# Nanobody replacements against fatty acid binding protein

The target is a fatty acid binding protein: MSLAGTYEYASNENYSEWLSAVGIPAEYVAKMVAAKPVLEVSQNGNVVTIKTVAGDKSFTNTIKLGEESKASLPGGVEYTVSLSQSGNTLKGTWAMGGKSGDACVEVTGSNLIQSMSLGGVKAKRVYNRK

The starting design is a 121-residue nanobody: QLQLVETGGGLVKPGGSLRLSCVVSGFSILIFLMAWVRQAPGKELEWVSSINAARGTTYYEDSVKGRFTISTDNAKNTLYLQMSSLKPEDTAVYYCARAYNYYGDWYFDHWGQGTQVTVSS

Predicted structure:
Amino acid sequence: MSLAGTYEYASNENYSEWLSAVGIPAEYVAKMVAAKPVLEVSQNGNVVTIKTVAGDKSFTNTIKLGEESKASLPGGVEYTVSLSQSGNTLKGTWAMGGKSGDACVEVTGSNLIQSMSLGGVKAKRVYNRK
Amino acid sequence: QLQLVETGGGLVKPGGSLRLSCVVSGFSILIFLMAWVRQAPGKELEWVSSINAARGTTYYEDSVKGRFTISTDNAKNTLYLQMSSLKPEDTAVYYCARAYNYYGDWYFDHWGQGTQVTVSS
Repeated sequence: MSLAGTYEYASNENYSEWLSAVGIPAEYVAKMVAAKPVLEVSQNGNVVTIKTVAGDKSFTNTIKLGEESKASLPGGVEYTVSLSQSGNTLKGTWAMGGKSGDACVEVTGSNLIQSMSLGGVKAKRVYNRK
Repeated sequence: QLQLVETGGGLVKPGGSLRLSCVVSGFSILIFLMAWVRQAPGKELEWVSSINAARGTTYYEDSVKGRFTISTDNAKNTLYLQMSSLKPEDTAVYYCARAYNYYGDWYFDHWGQGTQVTVSS
């Protein structure tokens, strides 16, 4: 089993709550929650590349495992993430402007599950493997 | 209590230059995209330029490309617009704004009070 693959958006839990808690404006939260992006994930050694595709538009996050990496939410909001890999799970923390929480990306046989937290708010996004 | 405060506007002759500044407090320009947006008399708001300071990426409206330069001083949490080769059609109130780019579409959620730029003989 490998992280690499193409994954179609399926569902979320508490994504709007997490986005609001990190300070994303309500109008933009609505757009982000309504989006159904495709993820194209590749990995070369300790470098994981996640391309987010919506229609003919895309953006890419590049994560260097074992180190702090810069990443963007849709819309260009910058945060950092520090992840390490165990099997098909990337686990660690995110930080943005004095806020921080847990972050996890887990790949199963049929899904990619992205999880993030801030305080008591725990969110996830589920994608189906294509 | 987010604040965006523009300065540097004024009266300038065609062909002249001005540098606009925007001092930002309440959030980091390294976290959020920043933009300049202008409104000429009797016209709608027009996006001018944006910057992702964290990545060093800049974006320009076609009519200002090569004449305007957006930049930041990240230590001072300050955004700049260097305007050169100014034309009468650049006359407008220039606003500093916090920006989002959702898959190519620009959105703005916080604005400064604006600074007037007038280009005339």

All structures here are modeled, so every effect on binding is a prediction rather than a measurement. Numbering is sequential along each chain, not by an antibody scheme.

All three binding loops reach the target. In CDR1, Ile31 and Phe32 rest on target Met96 and Val77, respectively. In CDR2, Asn52, Ala54 and Arg55 gather around target Glu78. CDR3 lays Tyr100, Tyr102 and Tyr107 against the target's helical patch of Tyr28, Lys31 and Met32. This design is the first template, the running best from which each variant is made.

## 1. Positions 31 and 32

Ile31 to Thr and Phe32 to Tyr, both in CDR1, are together predicted to leave binding about the same. Thr31 keeps the backbone hydrogen bond with target Glu78 and the contact with Met96, while Tyr32 still covers target Val77. The added hydroxyls find no evident partner, and the template stays.

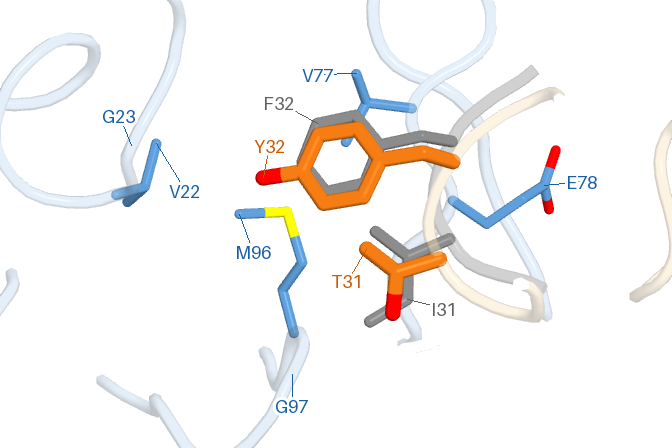
Ile31 to Thr and Phe32 to Tyr near target Val77, Glu78 and Met96, with old side chains gray, new ones orange and target residues blue. Here and below, any dashes link polar atoms that lie close in one sampled model; only those that persist from model to model count as bonds in the text.

## 2. Position 55

Arg55 to His in CDR2 is predicted to impair binding. Arginine forms a salt bridge with target Glu78 and a hydrogen bond to Ser72. Histidine, shorter and mostly neutral, probably cannot do the same, though its placement is uncertain. Arg55 stays.

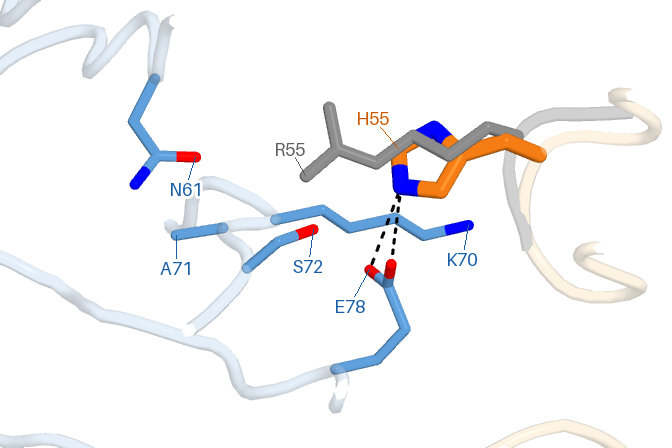
Arg55 to His beside target Ser72 and Glu78.

## 3. Positions 55 and 103

For Arg55 to Glu in CDR2 with Tyr103 to Phe in CDR3, the predicted effect is strongly negative. No reliable pose emerges. Glutamate may repel target Glu78, while phenylalanine keeps the ring that lay against target Ala54, Lys57 and Phe59. Charge reversal is a plausible cause but is not isolated. Neither replacement is kept.

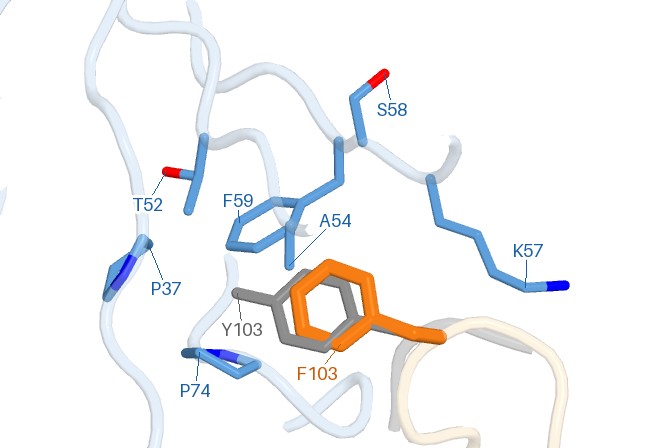
Tyr103 to Phe among target Ala54, Lys57 and Phe59.

## 4. Positions 31 and 102

Ile31 to Thr in CDR1 with Tyr102 to Lys in CDR3 is predicted to impair binding greatly. Tyr102 nestles among target Tyr28, Lys31, Met32 and Pro74, hydrogen bonding to the Lys31 backbone. Lysine removes the ring and may bring like charges together, but the variant cannot be placed well enough to tell. It is dropped.

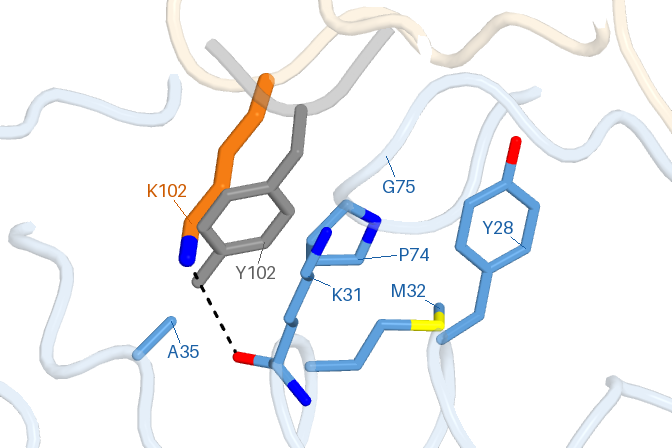
Tyr102 to Lys near target Tyr28, Lys31, Met32 and Pro74.

## 5. Positions 54 and 55

Pairing Ala54 to Tyr with Arg55 to His in CDR2 has a large negative predicted effect. Ala54 sits against target Glu78, its backbone bonded to Lys70. The pair fares worse than His55 alone, suggesting that tyrosine crowds this spot, although the geometry is unresolved. The template stands.

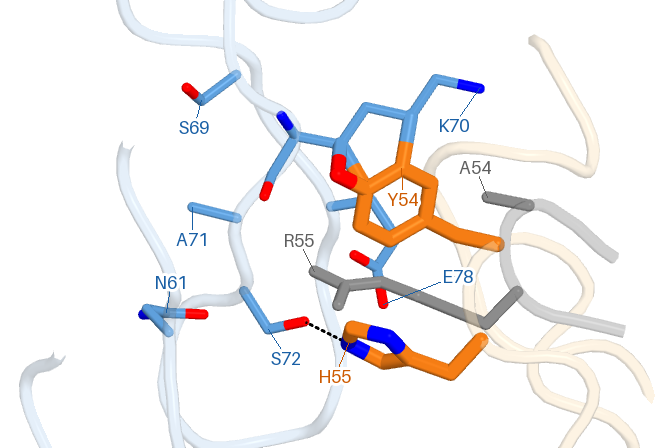
Ala54 to Tyr and Arg55 to His by target Lys70, Ser72 and Glu78.

## 6. Position 98

Arg98 to Tyr, at the base of CDR3, is predicted to impair binding severely. Arg98 only grazes target Gly23 and Pro25, and the variant has no dependable pose, so contacts do not explain the loss. The arginine, which may support the loop's shape, is retained.

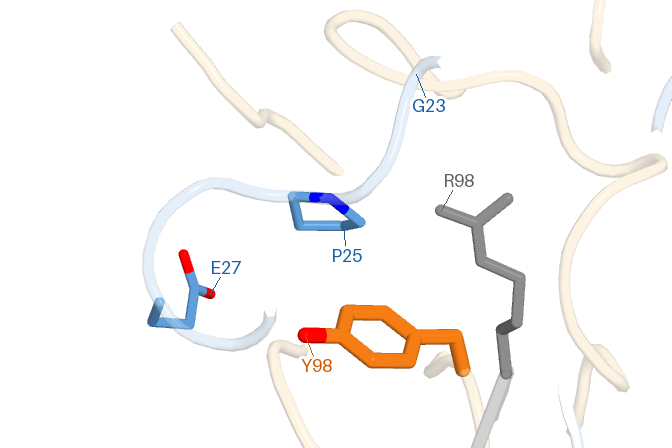
Arg98 to Tyr near target Gly23, Pro25 and Glu27.

## 7. Position 54

The predicted effect of Ala54 to Gly in CDR2 is negative. The backbone bond to target Lys70 survives, but the methyl group touching Glu78 is gone. Elsewhere, binder Asn52 gains packing against target Glu78 and binder Asp105 a salt bridge to target Lys57, while CDR3 loses contacts with target Met32 and Pro25. Lost packing and a looser loop may outweigh the gains. Ala54 stays.

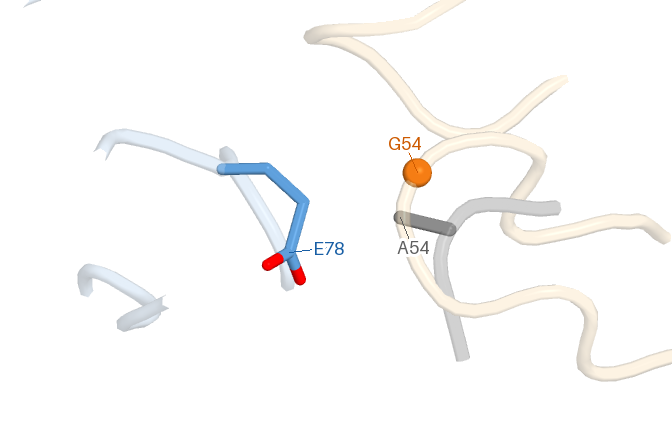
Ala54 to Gly next to target Glu78.

## 8. Position 101

Asn101 to Trp in CDR3 is predicted to impair binding sharply. Asn101 meets target Gly75 through a hydrogen bond between backbones. Tryptophan could in principle keep that bond, so its bulk may instead distort the loop. The model is too uncertain to confirm this, and the variant is set aside.

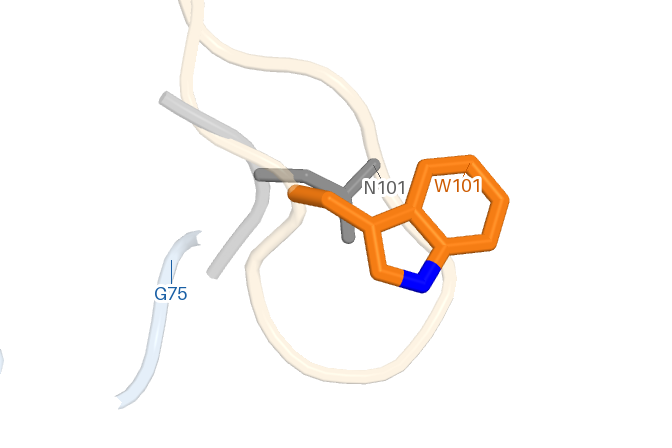
Asn101 to Trp next to target Gly75.

## 9. Position 55

With Arg55 to Gly in CDR2, the predicted effect is negative. The salt bridge and the bond to target Ser72 give way to backbone hydrogen bonds with target Lys70 and Glu78. The nanobody shifts, and CDR1 trades target Glu78, Met96 and Val77 for Gly23, Pro25 and Gly97. The new contacts apparently fall short, and the template remains.

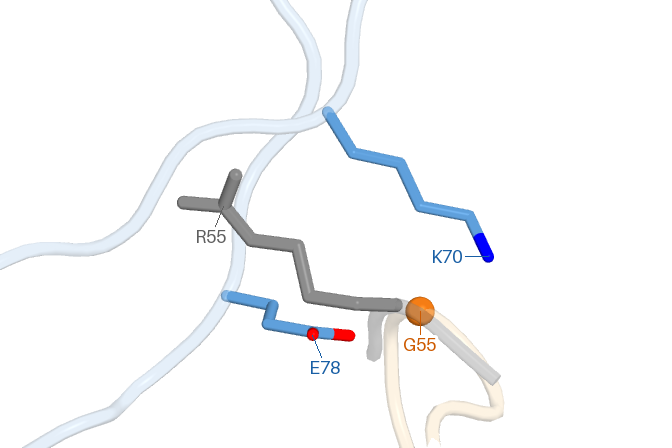
Arg55 to Gly by target Lys70 and Glu78, with the old binder laid onto the new pose.

## 10. Position 55

Arg55 to Tyr in CDR2 is predicted to impair binding greatly. The complex has no trustworthy arrangement, but a rigid, neutral ring seems a poor substitute for a flexible cation beside target Glu78. Arginine is kept.

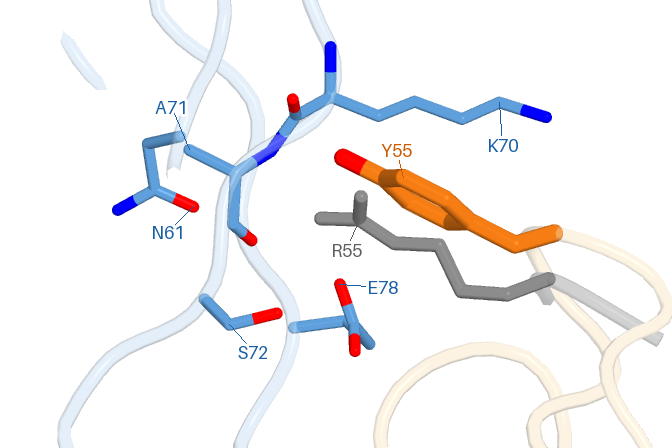
Arg55 to Tyr near target Lys70, Ser72 and Glu78.

## 11. Positions 31 and 55

Ile31 to Asn in CDR1 combined with Arg55 to Gly in CDR2 gives a strongly negative predicted effect. Both original residues touch target Glu78. Gly55 is already unfavorable alone, and without a clear pose the further decline is unexplained. Neither replacement carries forward.

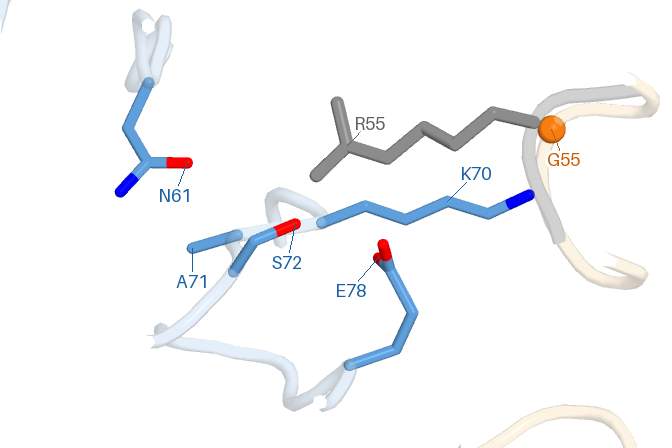
Arg55 to Gly near target Ser72 and Glu78, with the variant laid onto the template's pose.

## 12. Positions 55 and 100

Arg55 to Thr in CDR2 and Tyr100 to Phe in CDR3 are jointly predicted to impair binding severely. Threonine cannot form the salt bridge, and phenylalanine removes the hydroxyl from a ring touching target Pro25, Tyr28 and Val77. Their separate effects and new contacts are unknown. The template is unchanged.

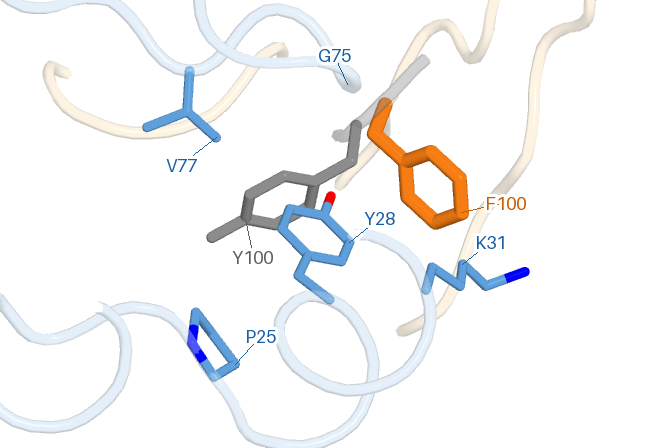
Tyr100 to Phe among target Pro25, Tyr28 and Val77.

## 13. Position 107

Tyr107 to Val in CDR3 has a large negative predicted effect. Tyrosine both lies along target Lys31 and hydrogen bonds to it. Valine lacks the hydroxyl and probably the reach, though no firm pose shows this. Tyr107 stays.

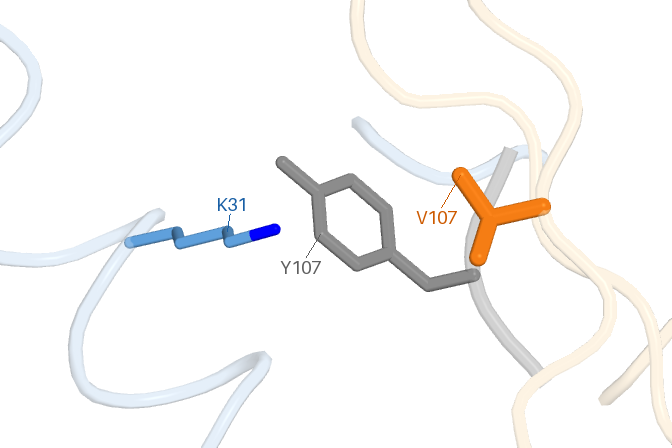
Tyr107 to Val beside target Lys31.

## 14. Positions 55 and 102

Together, Arg55 to Tyr in CDR2 and Tyr102 to Val in CDR3 are predicted to impair binding greatly. The variant gives up the charge facing target Glu78 and a ring against the target helix, and its placement is unreliable. Tyr55 alone does similar harm, so valine's share is unclear. Both are discarded.

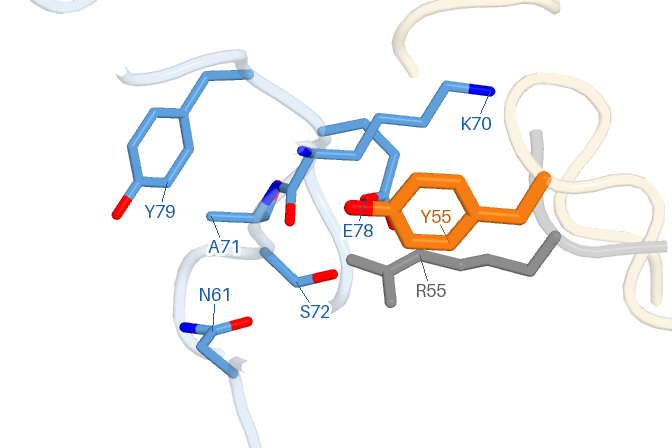
Arg55 to Tyr near target Ser72, Glu78 and Tyr79.

## 15. Positions 54 and 107

For Ala54 to Pro in CDR2 with Tyr107 to Gln in CDR3, the predicted effect is strongly negative. Proline may constrain the backbone that bonds to target Lys70, and glutamine offers no ring to target Lys31. Either could matter, but the modeled contacts are too uncertain to say. The template holds.

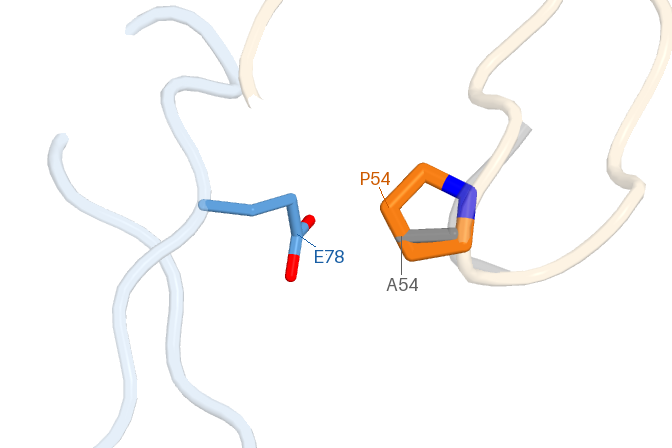
Ala54 to Pro by target Glu78, with the variant laid onto the template's pose.

## 16. Positions 102 and 103

Tyr102 to Phe and Tyr103 to Gln, both in CDR3, are predicted to improve binding greatly. Phe102 loses the hydrogen bond to the target Lys31 backbone but keeps its packing partners and adds target Gly75. Gln103 touches target Lys57, releasing Ala54 and Phe59. A plain ring may suit the largely nonpolar patch around position 102, though neither replacement can be credited alone. This variant becomes the template.

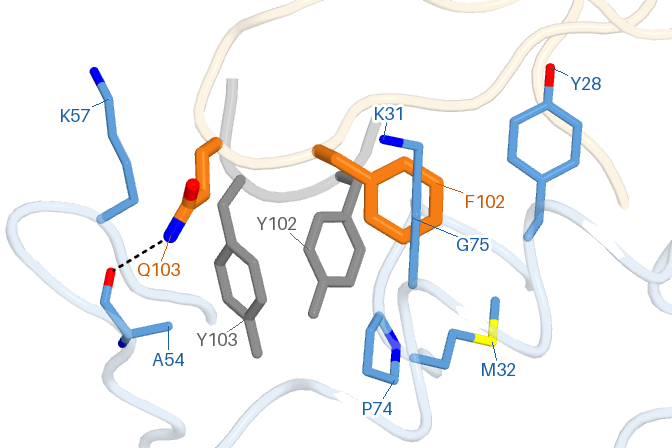
Tyr102 to Phe and Tyr103 to Gln among target Tyr28, Lys31, Met32, Lys57 and Gly75.

## 17. Position 31

Ile31 to Asn in CDR1 has a positive predicted effect. Asn31 preserves the backbone pairing with target Glu78 and the Met96 contact, and adds hydrogen bonds to the backbones of target Glu78 and Gly97, which likely explains the gain. Binder Phe32 now reaches target Met96 and binder Arg55 meets target Lys70, while Gln103 leaves target Lys57. Unlike variant 11, this one has Arg55 and the revised CDR3. Asn31 is adopted.

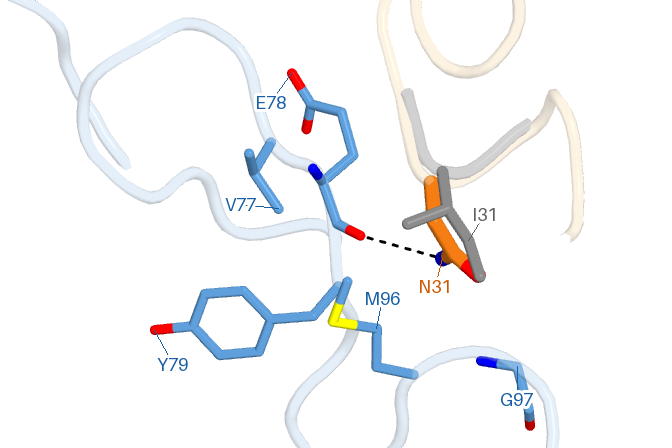
Ile31 to Asn near target Glu78, Met96 and Gly97.

## What the target wants

The best design carries Ile31 to Asn, Tyr102 to Phe and Tyr103 to Gln. Its interface is confidently modeled, and it is predicted to bind far better than the start.

Final sequence: QLQLVETGGGLVKPGGSLRLSCVVSGFSILNFLMAWVRQAPGKELEWVSSINAARGTTYYEDSVKGRFTISTDNAKNTLYLQMSSLKPEDTAVYYCARAYNFQGDWYFDHWGQGTQVTVSS

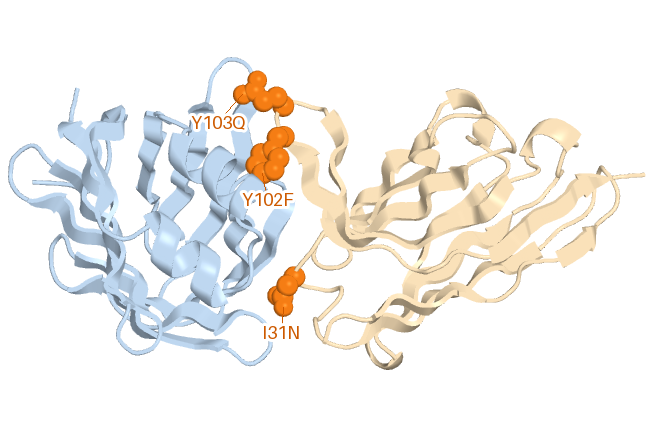
The whole final complex, with the target pale blue, the binder pale orange and side chains that differ from the start as orange spheres.

The predictions favor a polar grip around target Glu78: arginine at binder position 55 for the salt bridge, a small alanine at 54, and asparagine at 31 to bond with the target backbone. Against the helical patch they favor aromatic rings, with Tyr100, Phe102 and Tyr107 in the best design. Position 103 needs no ring when glutamine there accompanies Phe102.

They disfavor giving up Arg55, shrinking Ala54 to glycine or Tyr107 to valine, and placing bulky aromatics at 98 or 101. Nonaromatic residues at 102, and tyrosine or proline at 54, also look risky, though these appear only alongside other replacements.